Side-chain changes in a minibinder for a DUF861 domain-containing protein

The target is a DUF861 domain-containing protein from the Terrabacteria group.

Target sequence: MFFCNLDEDALAASVEYQFGGPIVGTKERMRTQFLVNNPEGTIAFESFAAGDTVNWSFFHAETHVVLRGEAEITYTLPPNHGKIKKATAKAGMAYVIINGTRAQFKITSSEPYVHVCVIMPRYHLEKYLLREEY

Starting minibinder: MTLRELFKELKKTMNSKDSNQEEALEILDKILEKVKEENPELGEFLYQMFEDFVNNPSLYPPVDVQNFIGYVVIEVAYDNNDLDLIDLFFAAD

In silico complex, binder last:
Amino acid sequence: MFFCNLDEDALAASVEYQFGGPIVGTKERMRTQFLVNNPEGTIAFESFAAGDTVNWSFFHAETHVVLRGEAEITYTLPPNHGKIKKATAKAGMAYVIINGTRAQFKITSSEPYVHVCVIMPRYHLEKYLLREEY
Amino acid sequence: MTLRELFKELKKTMNSKDSNQEEALEILDKILEKVKEENPELGEFLYQMFEDFVNNPSLYPPVDVQNFIGYVVIEVAYDNNDLDLIDLFFAAD
């Protein structure tokens, strides 16, 4: 078995990642710890700062379990990314992001949005990137 | 060039206001060829995804390509047991 601890203080003290720039015109900011990452799966511990907006495209399905804070999620699904959907995620909720989802997380809480990311199996991007139906 | 040097070059290209996506994809191609040499299973898997982006540009806005690059950094870092590579690429300058 592979064990990890969900230590929010360690996450908050970790280096902030910044990704993106002039080519895309957006810069995504997050703190992420990859606590378990092997062929069986990934467990990552992640936070988005209060008041931030984070944009991400998902190339695999992943489960999120929300531990703290609140986010408004605006998202689109393949193959018709023109249909905008919205959801609210907050502490105590869990959800599954399906492969091909384009999402924006707007952090609406005064504290950081903190979730656990679970990806199992790790290599499940076979045909989902080709926008095949689930 | 080493994988670290290639990822440093890719980071610079992605952060440069004078660069374009084609330049980033050229560096990514070199990275994935080197990954295939060192770990054929992972390299082939990532290269199939890369080819999907190149062959189907109408399906993938620039942000999808950007996020795929991030995915590649993470997968290669864990394959090499080199978590410092993640910090090298994602930490603010």

All structures here are predicted, and the verdicts on binding come from scoring their interfaces, not from measurement.

The first round changes the binder's Lys17 to alanine, Lys17Ala, and the variant scores about level with the starting design, its parent. Lys17 lies in a loop and rests against the target's Pro22, which the short alanine hardly reaches. Elsewhere, binder Asp52 forms a salt bridge with target Arg131. The proline contact appears dispensable, but removing it brings no advantage, so the parent stays.

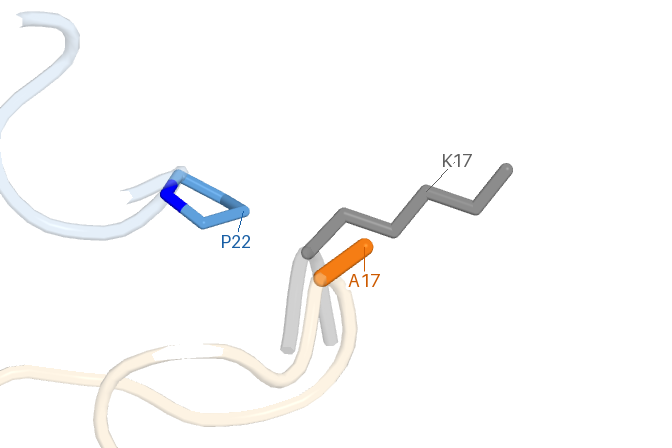
Lys17Ala beside target Pro22, with the old side chain in gray, the new one in orange and target residues in blue. Here and below, any dashes link polar atoms that lie close in one sampled model; a bond that most other predictions lack is treated as absent in the text.

In round two, Met49Gln leaves predicted affinity essentially unchanged. From helix 3, methionine lies against the target's Phe59, Leu125 and Leu129. Glutamine is similar in length but ends in a polar amide, and it retains only the Phe59 contact. This suggests that the two leucines add little at this position. The change is not kept.

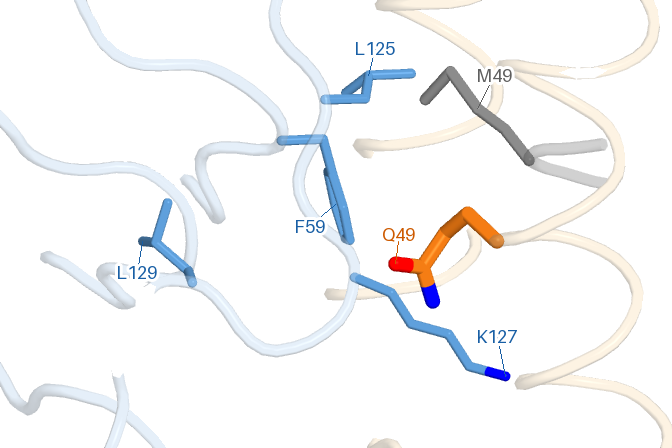
Met49Gln with target Phe59, Leu125, Lys127 and Leu129.

Gln66Ile, in round three, is far less likely to bind, by the model. In the parent, this helix 4 glutamine fits against target Phe19, Gly20 and Val24. With isoleucine, the model cannot place the binder reliably, so there are no new contacts to compare. Isoleucine branches right next to the backbone, and that bulk may fit poorly where a slender side chain lay. Gln66 stays.

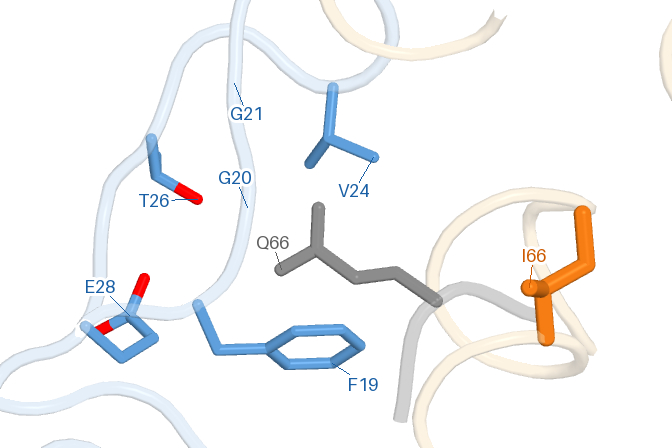
Gln66Ile laid onto the parent's pose, near target Phe19, Gly20 and Val24.

Round four tries Asn20Thr, and the score hardly moves. Both asparagine and threonine only graze the target's Ile23 from this loop position. Exchanging small polar residues at the rim of an interface often matters little, and the parent is retained.

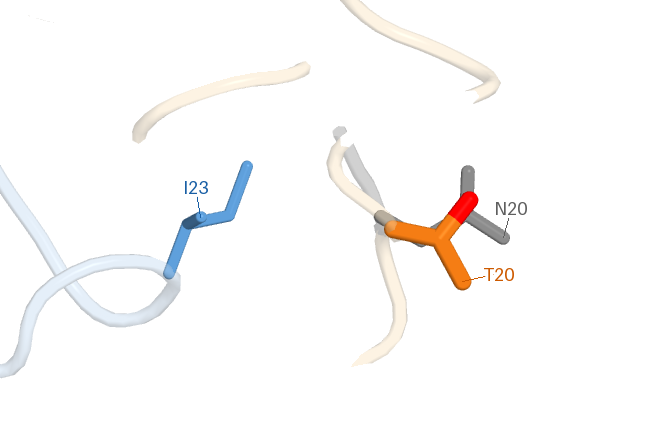
Asn20Thr next to target Ile23.

With Phe89Ala in round five, binding is modelled as about as likely as before. The helix 5 phenylalanine sits against target Phe19, whereas alanine has no consistent partner. Binder Val63 also loses touch with target Val24, while binder Tyr60 meets target Leu130 and the Asp52 salt bridge appears again. Several other binder residues surround Phe19, which may make this ring expendable. The parent is unchanged.

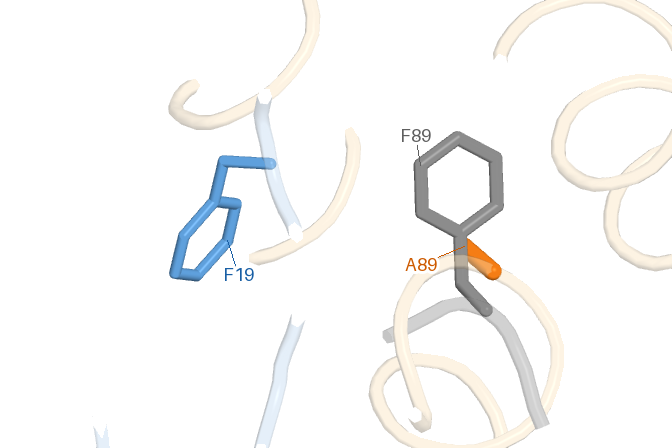
Phe89Ala and target Phe19.

Round six, Phe53Met, is another tie by the score. Methionine takes over the contact that this helix 3 ring made with target Phe59, and Asp52 again pairs with target Arg131. A flexible nonpolar chain seems to serve as well as an aromatic one here. The change is set aside.

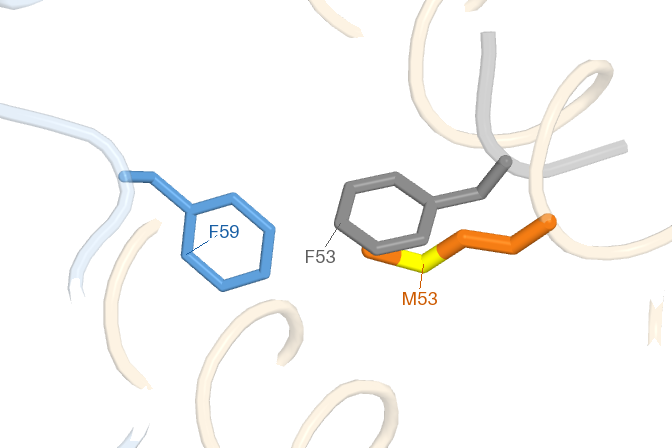
Phe53Met against target Phe59.

Round seven combines Met14Ile + Asn67His + Val73Phe + Ala92Pro, a set expected to reduce affinity sharply. In the parent, Met14 in helix 1 touches target Phe19, Asn67 in helix 4 touches Trp56, and Ala92 in the tail touches Gln18. Val73, also in helix 4, has no lasting contact with the target. The variant has no dependable binding arrangement. A large ring at 73 could crowd the binder's own fold, and proline could restrict the tail, but the round cannot single out a cause. All four changes are dropped.

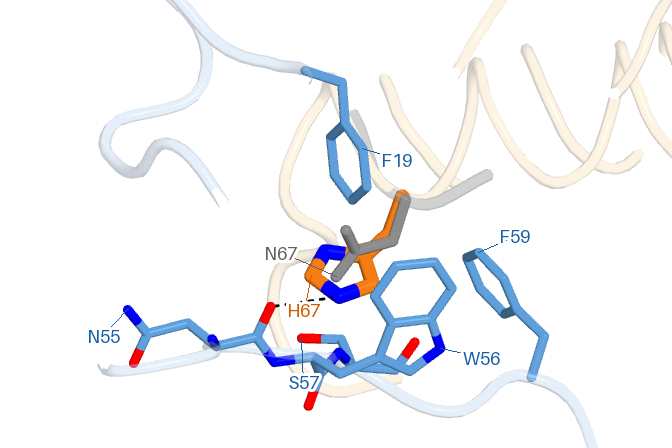
Asn67His, one of the four changes, near target Asn55, Trp56 and Ser57.

Asp87Met, in round eight, is inferior by the score. The helix 5 aspartate lies against target Tyr17 and forms a hydrogen bond with it. Methionine cannot replace a carboxylate as a strong hydrogen-bond acceptor, and the predicted placement of the binder becomes uncertain. That bond may help hold helix 5 in position, and Asp87 remains.

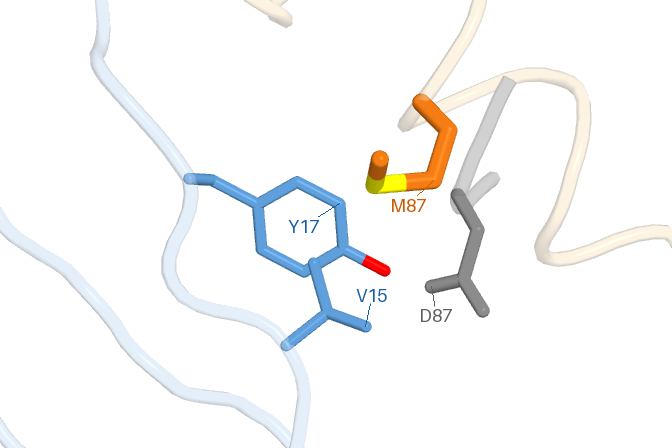
Asp87Met with target Val15 and Tyr17.

Round nine makes Tyr78Ala, which is expected to enhance affinity. The helix 4 tyrosine lay against target Phe34 and Asn37. Alanine gives up Phe34 but sits against Asn37, Asn38 and Arg122. Binder Ile74 gains a hydrogen bond to target Asn37 involving the backbone, binder Ala91 reaches target Val15, and the Asp52 salt bridge forms. A plausible reading is that the large ring held the helix away from the target, and a methyl group lets it settle closer. This variant becomes the parent.

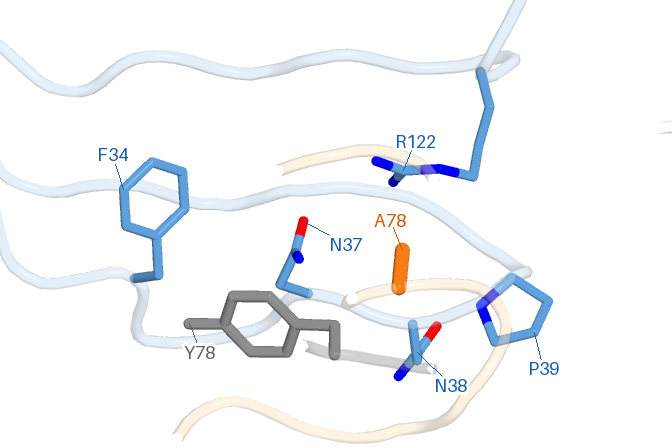
Tyr78Ala among target Phe34, Asn37, Asn38 and Arg122.

In round ten, Glu75Asp + Ala77Ser + Asp87Val + Phe90Ser proves far inferior by the score. In the parent's helix 4, Glu75 forms a salt bridge with target Arg122, and Ala77 just brushes Asn37. In helix 5, Asp87 bonds to target Tyr17, while Phe90 lies against Tyr17 and Phe19 and makes a backbone-to-backbone hydrogen bond with Gln18. The set shortens one acid, removes another and trades a ring for a small polar group, and no reliable complex emerges. Several anchors are probably weakened at once, though their shares cannot be separated. The parent stands.

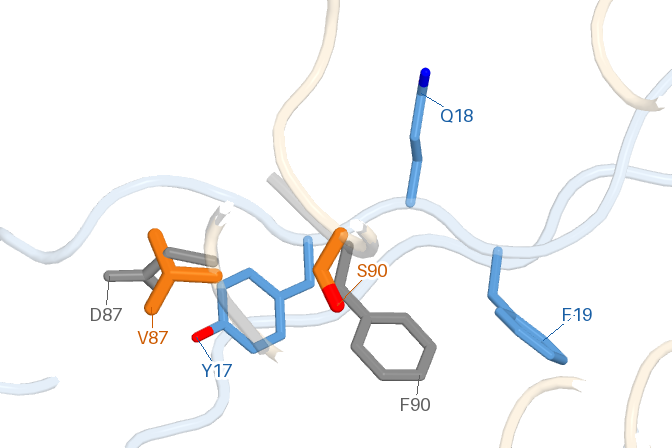
Phe90Ser and Asp87Val laid onto the parent's pose, beside target Tyr17, Gln18 and Phe19.

Round eleven brings Gln21Leu + Val63Met + Asn67His + Asp79Phe, and the model finds this design more likely to bind. In helix 2, Leu21 rests on target Ile23, which glutamine scarcely met. In helix 4, Met63 reaches target Asn55, where valine had only a faint contact with Val24. His67 keeps asparagine's contacts with Trp56 and Ser57 and adds hydrogen bonds to the backbone of Asn55 and Ser57. Phe79 covers target Pro39, Arg122 and Tyr123, whereas aspartate merely skimmed Pro39. Binder Ala92 also meets target Glu16.

Three marginal positions thus gain nonpolar contact and a fourth gains hydrogen bonds, although no single change can be credited. His67 was also in the seventh round's set, so it evidently can be accommodated in different company. All four changes pass into the new parent.

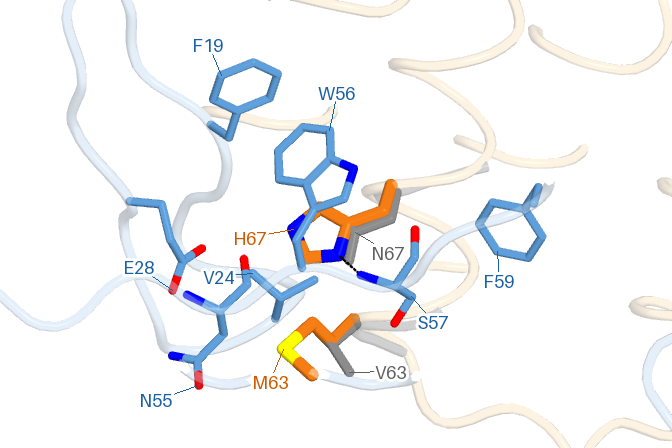
Asn67His and Val63Met near target Val24, Asn55, Trp56 and Ser57.

Phe68Ile, in round twelve, is expected to reduce affinity greatly. Isoleucine still touches target Phe59 from helix 4, as phenylalanine did, but the surrounding interface shifts. Binder Leu21 leaves target Ile23, binder Phe45 leaves Leu125, and the Asp52 salt bridge disappears. New contacts from binder Met14, Asn15 and Met63 to target Ile23, Gln18 and Glu28, respectively, do not compensate. The flat ring may support the whole docking geometry in a way that a smaller, branched group cannot. Phe68 is kept.

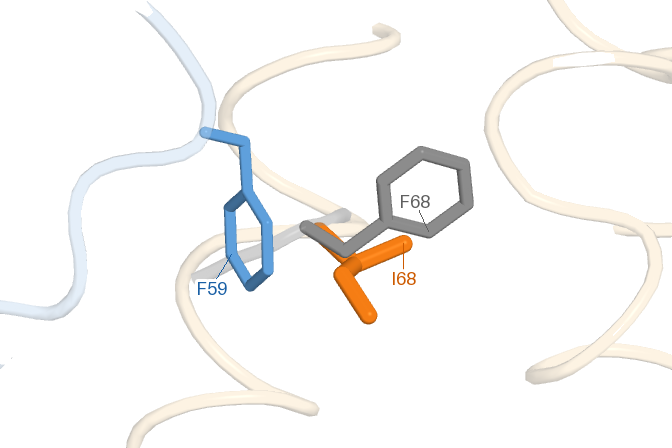
Phe68Ile against target Phe59.

Round thirteen tests Phe45Ile + Gln66Leu + Phe79Trp + Ala91Phe, and the result is less likely to bind, by the model. In helix 3, Ile45 retains target Leu125 but loses the ring's contacts with Tyr123 and Tyr128. Trp79 keeps Pro39 but loses Arg122 and Tyr123. In the tail, Phe91 sits more fully against target Val15 and Tyr17 than alanine did, yet its neighbor Ala92 loses its packing and backbone hydrogen bond with Glu16. Any of these losses could contribute.

Leu66 preserves glutamine's contacts with Phe19, Gly20 and Val24. That fits the idea that isoleucine's shape, more than its nonpolar character, was the trouble in round three, though the two parents differ. None of these changes is carried forward.

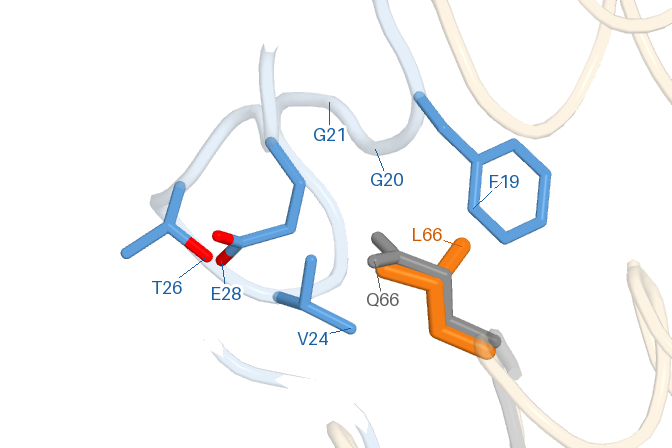
Gln66Leu, one of the four changes, near target Phe19, Gly20 and Val24.

Round fourteen makes Asp64Glu, which is superior by the score. The helix 4 aspartate had a salt bridge with target Arg102 and a hydrogen bond to Ser57. Glutamate gives up that hydrogen bond, keeps the salt bridge, and lies against Ser57, Phe59 and Arg102. Its extra methylene seems to add packing while preserving the charge pair. Binder Met14, Phe45 and His67 gain contacts with target Phe19, His124 and Asn55, respectively, while Phe45 leaves Tyr123 and binder Leu83 leaves Asn37. The Asp52 salt bridge is lost as well, so it appears inessential. Glu64 joins the parent.

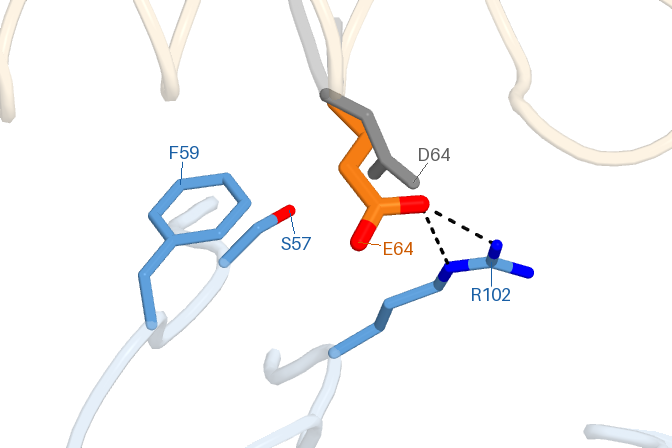
Asp64Glu with target Ser57, Phe59 and Arg102.

The model expects Phe90Leu, in round fifteen, to reduce affinity. Leucine keeps the same target partners, Tyr17 and Phe19, and the backbone hydrogen bond with Gln18. Binder Met14 loses Phe19, while Leu83 and Ala92 regain Asn37 and Glu16. These contacts do not clearly explain the decline, though a ring may suit two aromatic neighbors better than leucine does. Phe90 stays.

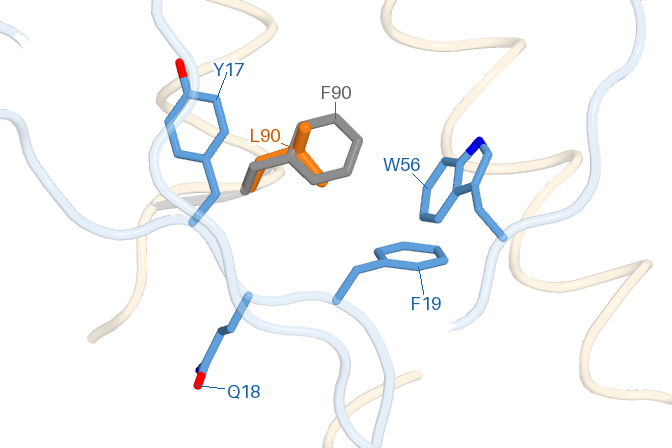
Phe90Leu beside target Tyr17, Gln18 and Phe19.

In round sixteen, Met14Ile on its own makes no appreciable difference to the score. Isoleucine meets target Gly20 instead of Phe19, and binder Gln66 loses its contact with Gly20. This tolerance hints that Ile14 was not the main problem in round seven, albeit in another parent. The change is not adopted.

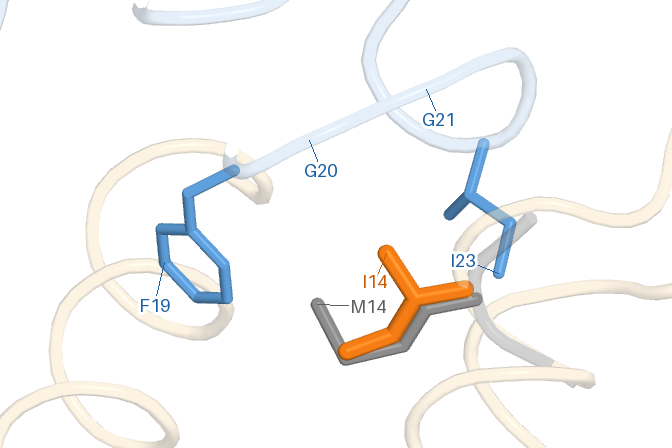
Met14Ile near target Phe19 and Gly20.

The best design overall is the one from round fourteen, carrying Gln21Leu + Val63Met + Asp64Glu + Asn67His + Tyr78Ala + Asp79Phe. It is far superior to the start by the score, and its interface is predicted with confidence.

Final minibinder: MTLRELFKELKKTMNSKDSNLEEALEILDKILEKVKEENPELGEFLYQMFEDFVNNPSLYPPMEVQHFIGYVVIEVAAFNNDLDLIDLFFAAD

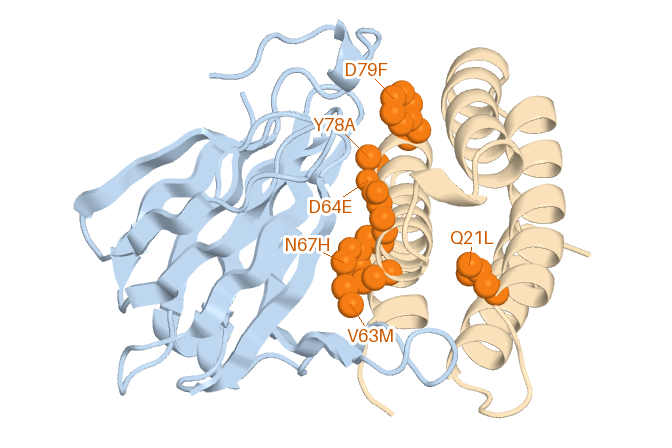
The whole final complex, with the target in pale blue, the binder in pale orange and the side chains that differ from the start as orange spheres.

Against this target, the predictions favor an interface carried mainly by the binder's helices 4 and 5. In helix 4, they favor glutamate at 64 to pair with target Arg102, an aromatic ring at 68 against Phe59, and a small residue at 78 beside Asn37 and Asn38. Glutamine suits 66, over Phe19, Gly20 and Val24. Glu75 pairs with target Arg122, though it was never changed alone. In helix 5, the model prefers a hydrogen-bonding aspartate at 87 for Tyr17 and phenylalanine at 90 against Tyr17 and Phe19. Nonpolar Leu21, Met63 and Phe79 and hydrogen-bonding His67 are favored as a group.

Binder positions 14, 17, 20, 49, 53 and 89 each tolerated the single change tried, without predicted gain. The predictions argue against isoleucine at 66, aliphatic replacements for the rings at 68 and 90, a nonpolar residue at 87, and a bulky tyrosine at 78.